# An antibody Fv against the C-terminal domain of an RNA polymerase alpha subunit

The surface covered by this antibody consisted mainly of a helix, with both charged and hydrophobic side chains, and neighbouring strands bearing lysine and arginine. It belonged to a Bacillota protein annotated as containing an RNA polymerase alpha subunit C-terminal domain.

Target sequence: METFYKPLTPAFRSDITAGIHKNMTELNACQPNALVNIQKIGLIQLEKLINALPDGYPIPLERRSGE

Starting Fv: VH: EVQLVESGGGLVQPGGSLRLSCAASGFEFKVSRMNWVRQAPGKGLEWVGEILRSKDKVTTHYAESVKGRFTISRDDSKNSLYLQMNSLKTEDTAVYYCARMASGAAVANFFFYQTSPWGQGTTVTVSS VL: DIVMTQTPLSLSVTPGQPASISCKSSQSLLDEYGDNYLNWVLQKPGQSPQRLIYEVSIRDSGVPDRFSGSGSGTDFTLKISRVEAEDVGVYYCMQSYDLTTFGQGTKLEIK

Every structure and every effect on binding here was a computational prediction, not a measurement. Each candidate was made from the baseline, the best design up to that point. Antibody residues are marked VH or VL, unmarked residues belong to the target, and numbering runs sequentially along each chain.

## The margins of CDR-H3 and CDR-L1

With VH Thr115Asp, predicted affinity was neither gained nor lost. Neither side chain made lasting contact with the target from this CDR-H3 position, and the starting design remained the baseline.

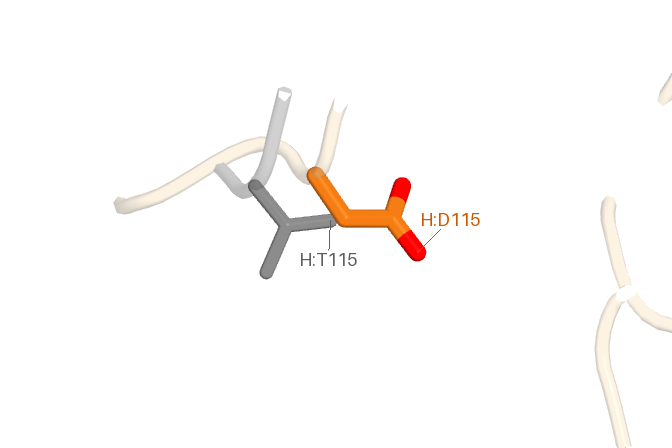
VH Thr115Asp, with the old side chain gray and the new one orange; target residues, blue in these close-ups, were too distant to draw here. Only one of the repeated predictions is pictured each time, with dashes for its possible hydrogen bonds; the discussion ignores those that don't recur across predictions.

The computed binding call for VL Glu32Met was no change. Glutamate and methionine both only grazed Phe4, so the more hydrophobic side chain apparently found little to bury itself against. It was not kept.

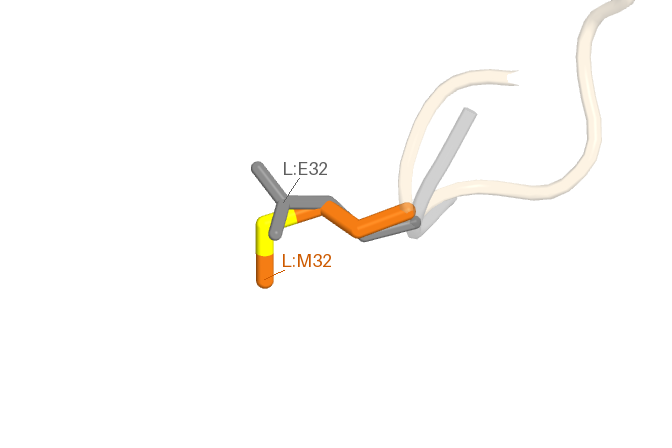
VL Glu32Met, with no target residue near enough to show.

## The VH loops along the helix

VH Arg53Ser with VH Phe112Tyr was flagged as a predicted affinity loss. In the baseline, VH Arg53 had a backbone hydrogen bond with Ser14, and VH Phe112 rested against Asn23. The candidate could not be placed reliably on the target, so its contacts offered no explanation. Both mutations were dropped.

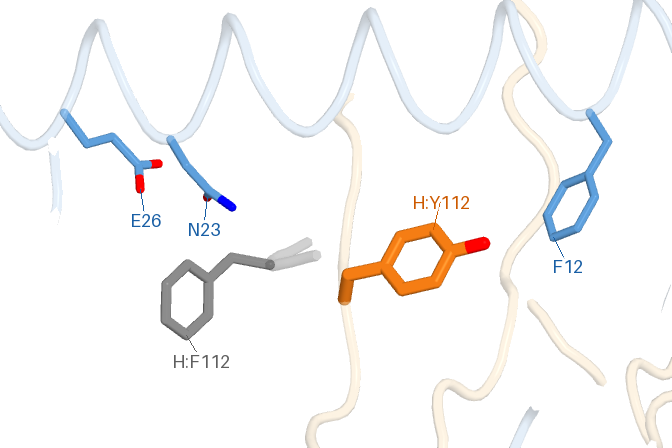
VH Phe112Tyr, overlaid on the earlier design's pose beside Phe12, Asn23 and Glu26.

As a result of VH Lys55Gly and VH Gly104Asp, predicted affinity rose. The lysine had lain against Arg13 and Asn51, putting two positive charges close together, whereas glycine only brushed them. VH Asp104, at a previously unengaged position, formed a salt bridge with Lys6, leaned on Phe12 and Asp15, and made a backbone hydrogen bond with Asp15. Elsewhere, VH Glu28 picked up Lys22 and Thr25.

Relief of repulsion and the added contacts were both plausible causes, but their effects could not be separated here. The pair became the baseline.

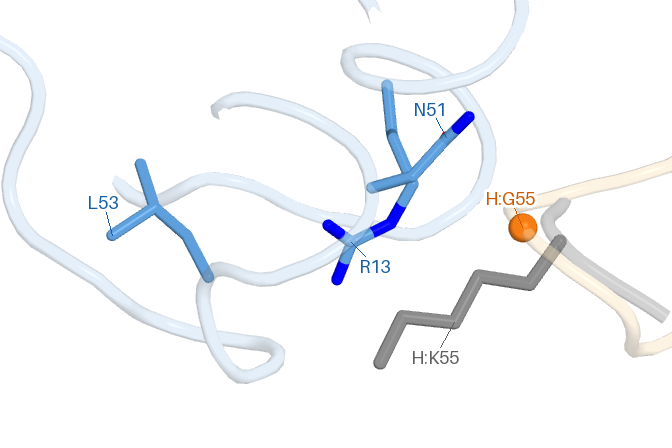
VH Lys55Gly beside Arg13, Asn51 and Leu53.

## Where CDR-L1 and CDR-H3 met the strands

For VH Ser103Pro with VL Tyr33Leu, the modelled call was no change in binding. Proline sat more closely against Asp15 than serine had. Leucine held on to Phe4 and Lys6 and reached Leu61, but gave up the tyrosine's contacts with Tyr5, Pro7 and Arg63. The effects may have cancelled or simply been small, and neither mutation was retained.

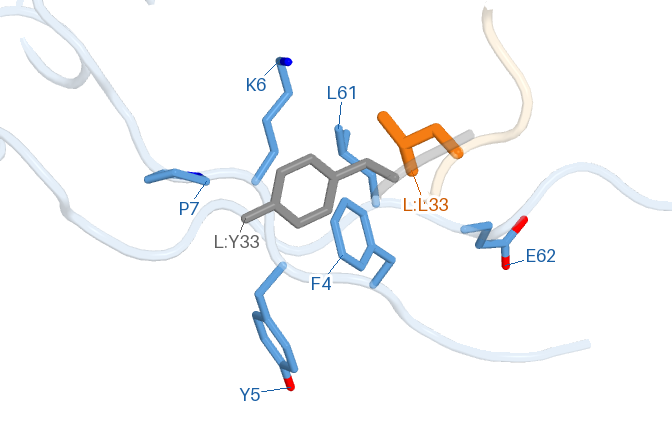
VL Tyr33Leu among Phe4, Tyr5, Lys6, Pro7, Leu61 and Glu62.

VH Asn109Glu registered as a predicted affinity gain. Asparagine had no stable partner, while the longer, negatively charged glutamate formed a salt bridge with Arg63. That charge pairing probably explained the improvement, and the mutation joined the baseline.

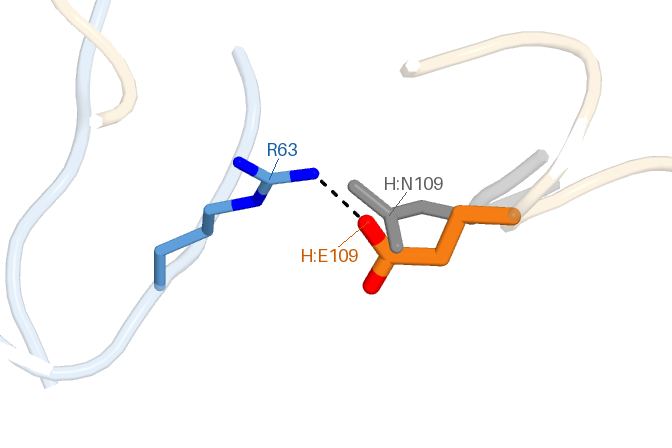
VH Asn109Glu beside Arg63.

## CDR-H3 and the side of the helix

With VH Phe112Gly, modelled affinity increased. The phenylalanine no longer had a consistent contact in this baseline, and glycine merely skimmed Lys22. Some neighbouring contacts disappeared, including VH Ala106 against Phe12, so the contacts did not explain the gain. Removing an idle ring may have let the loop settle more easily. The mutation was carried forward.

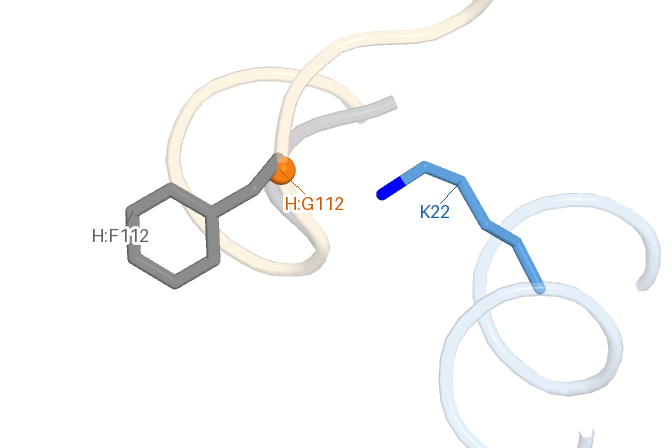
VH Phe112Gly near Lys22.

The computed binding call for VH Leu52Val with VH Phe111Arg was a large loss. The shorter valine kept Pro10 but no longer reached Ala11 or Ser14. VH Phe111 had nestled against Ile16, Gly19, Ile20 and Leu46, of which arginine retained only Gly19. A charged group likely suited that hydrophobic patch poorly, though either mutation could have contributed. Both were discarded.

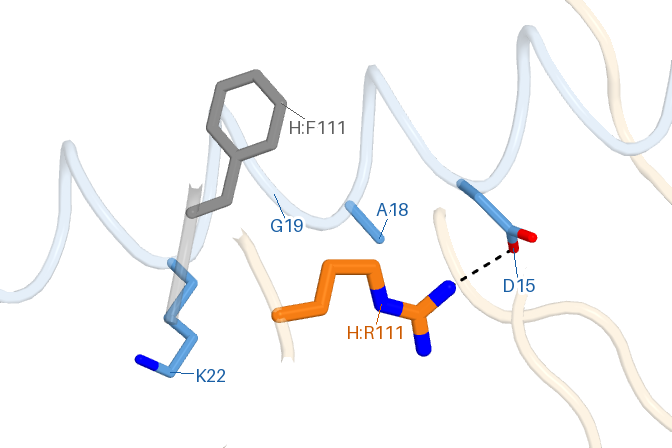
VH Phe111Arg near Asp15, Ala18, Gly19 and Lys22, with the old binder overlaid on the new pose.

VH Ala108Gln was flagged as neutral for predicted affinity. Neither residue engaged the target steadily, and although nearby positions gained backbone hydrogen bonds, the baseline stood.

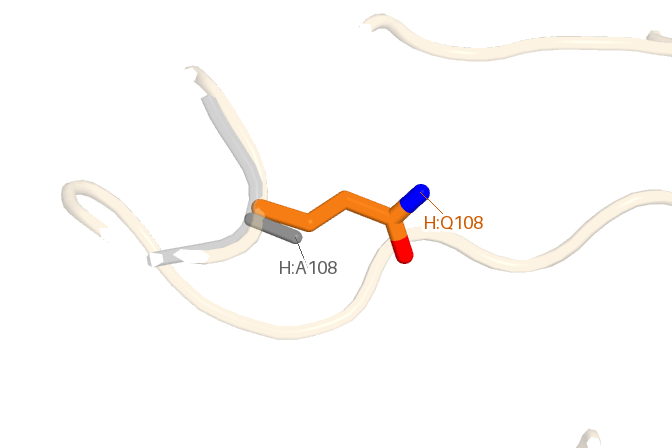
VH Ala108Gln, with no target residue within drawing range.

As a result of VH Glu109Asp and VH Phe111Asn, predicted affinity fell sharply. Aspartate preserved the salt bridge with Arg63, but the small, polar asparagine lost Ile16, Ile20 and Leu46. Leaving the hydrophobic patch uncovered was the likelier cause, although neither mutation was tested alone. The pair was not kept.

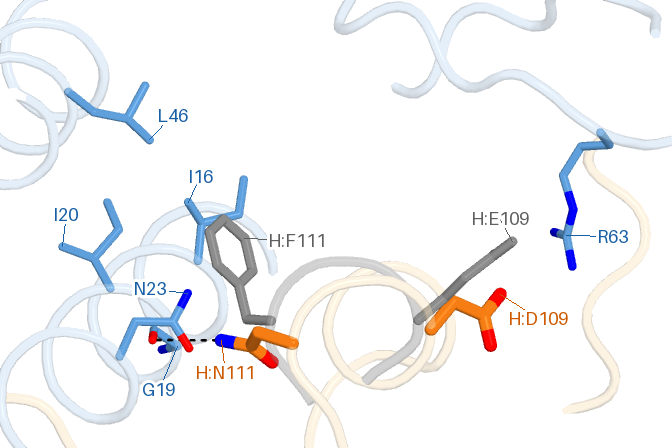
VH Phe111Asn and VH Glu109Asp with Ile16, Gly19, Ile20, Asn23, Leu46 and Arg63.

## Around Lys6, Asp15 and Arg63

The modelled binding call for VL Tyr33Phe was no change. Without the hydroxyl, the ring still lay against Phe4, Leu61 and Arg63, losing Lys6 but adding a backbone hydrogen bond with Arg63. The hydroxyl therefore seemed dispensable, though tyrosine stayed in the baseline.

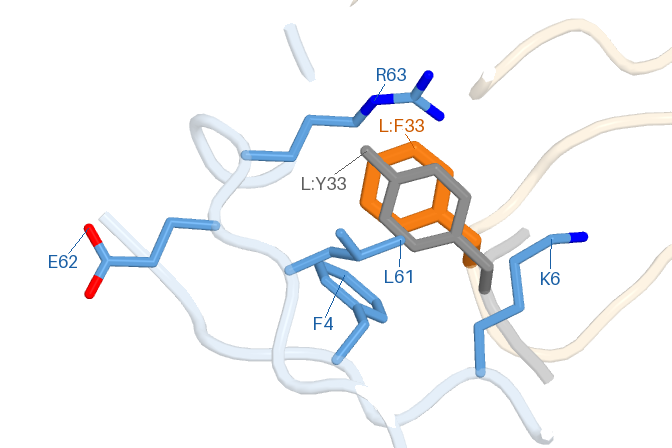
VL Tyr33Phe among Phe4, Lys6, Leu61, Glu62 and Arg63.

VH Arg33Met registered as a large loss of predicted affinity. This CDR-H1 arginine had formed a salt bridge with Asp15 while lying along Ala11 and Ser14. Uncharged methionine lost the bridge and scarcely reached the other two, and VH Leu52 and VH Arg53 also let go of Ser14. The arginine, which was retained, probably both paired with the acid and helped seat CDR-H2 on the helix.

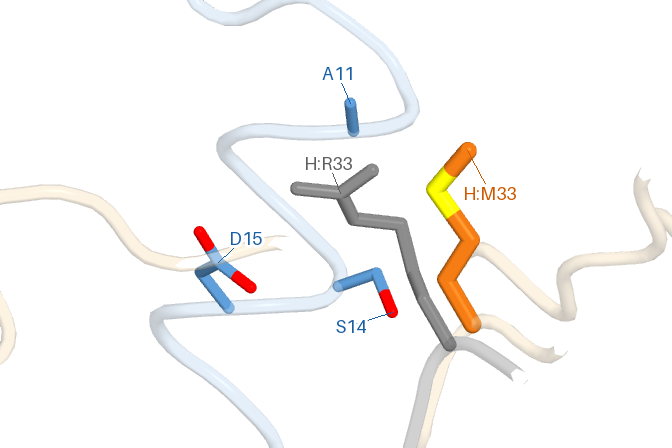
VH Arg33Met beside Ala11, Ser14 and Asp15.

With VH Asp104Trp and VL Asp35His, computed affinity dropped steeply. Tryptophan touched Lys6 and hydrogen-bonded to Asp15, but could not replace the salt bridge with Lys6. Histidine lost the bridge from VL Asp35 to Arg63, and the one from VH Glu109 went too. Lost charge pairing, added bulk or both may have been responsible, and the candidate was set aside.

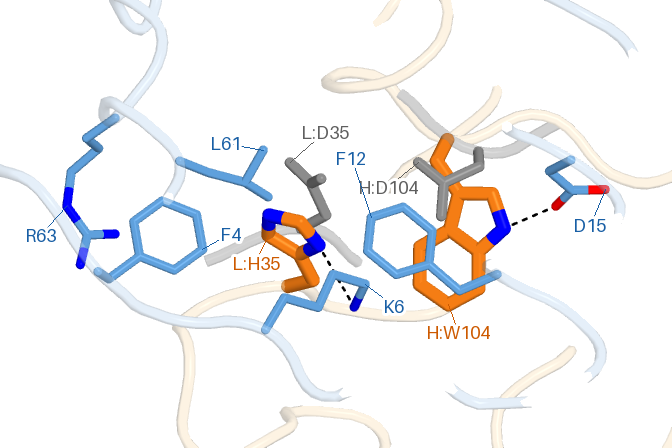
VH Asp104Trp and VL Asp35His with Phe4, Lys6, Phe12, Asp15, Leu61 and Arg63.

## Polar and hydrophobic sites on the helix

For VH Glu28Thr, the predicted binding call was no change. Threonine stayed against His21 but gave up Lys22 and the hydrogen bond to Thr25, suggesting that those peripheral contacts added little. Glutamate remained in the baseline.

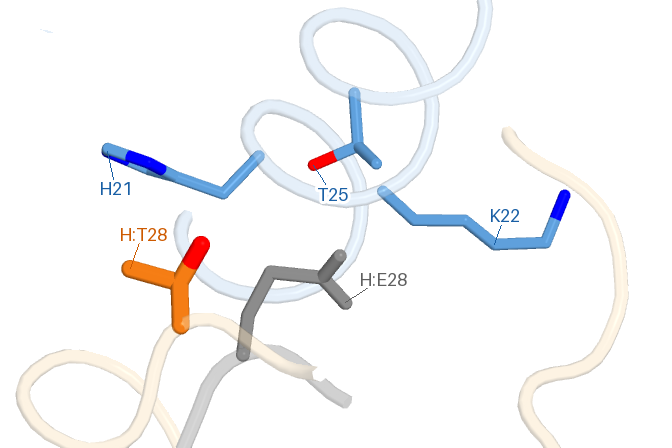
VH Glu28Thr near His21, Lys22 and Thr25.

VH Asp104Met was flagged as making little difference to modelled affinity. Methionine lay against Ala11 and Phe12, removing both the salt bridge with Lys6 and an unfavorable approach to the like-charged Asp15. Meanwhile, VL Asp35 paired with Lys6. These exchanges may have balanced, so an acid did not appear essential here. The baseline was unchanged.

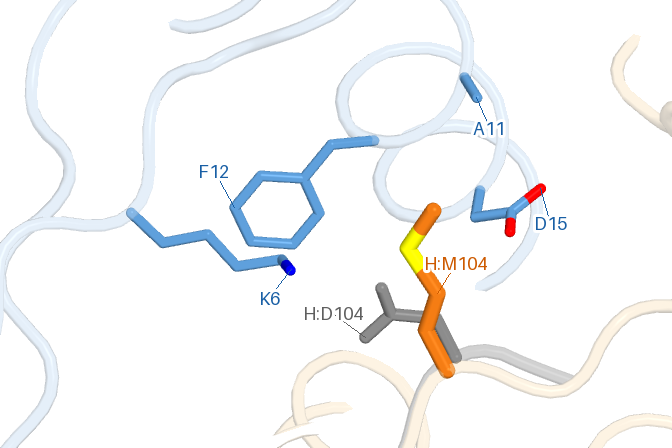
VH Asp104Met among Lys6, Ala11, Phe12 and Asp15.

As a result of VH Phe111Leu, predicted affinity neither rose nor fell appreciably. Leucine lost Ile20 and Leu46, kept Ile16 and Gly19, and made a backbone hydrogen bond with Asn23. Unlike arginine and asparagine, it preserved hydrophobic contact with Ile16, which may have been enough. Phenylalanine stayed.

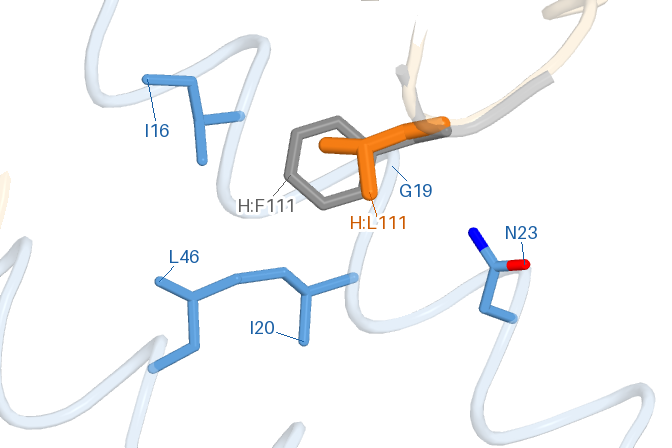
VH Phe111Leu with Ile16, Gly19, Ile20, Asn23 and Leu46.

## The whole interface

The best design combined VH Lys55Gly, VH Gly104Asp, VH Asn109Glu and VH Phe112Gly with an unchanged VL. It was predicted to bind far better than the starting Fv, with moderate confidence in the modelled interface.

Final Fv: VH: EVQLVESGGGLVQPGGSLRLSCAASGFEFKVSRMNWVRQAPGKGLEWVGEILRSGDKVTTHYAESVKGRFTISRDDSKNSLYLQMNSLKTEDTAVYYCARMASDAAVAEFFGYQTSPWGQGTTVTVSS VL: DIVMTQTPLSLSVTPGQPASISCKSSQSLLDEYGDNYLNWVLQKPGQSPQRLIYEVSIRDSGVPDRFSGSGSGTDFTLKISRVEAEDVGVYYCMQSYDLTTFGQGTKLEIK

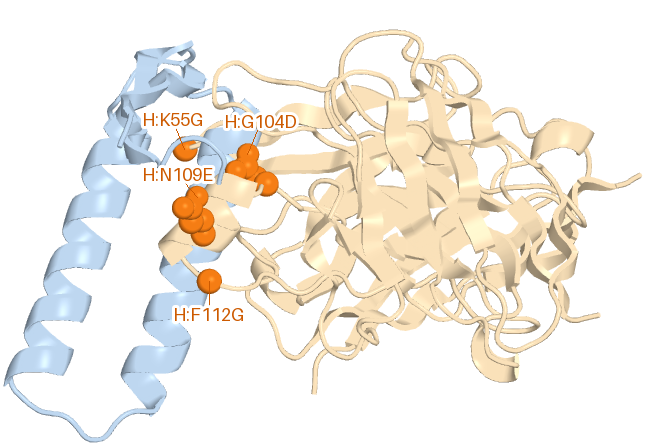
The final complex, with the target pale blue, the Fv pale orange and the side chains that differ from the start as orange spheres.

Along the helix, the predictions favored VH Arg33 opposite Asp15 and a hydrophobic side chain, phenylalanine or leucine, at VH position 111 against Ile16. At the strands they favored acidic partners for the target's basic residues, most clearly VH Glu109 for Arg63. VL Asp35 shared that arginine, while VL Asp31 and the replaceable VH Asp104 paired with Lys6. Glycine was preferred to phenylalanine at VH position 112 and, as part of a paired change, to lysine at VH position 55, while VL position 33 tolerated other hydrophobic residues.

The predictions argued most directly against removing the positive charge facing Asp15. On the less certain evidence of paired mutations, they also discouraged polar or charged residues on the Ile16 patch, a positive charge beside Arg13, and stripping acidic partners from Lys6 and Arg63 together.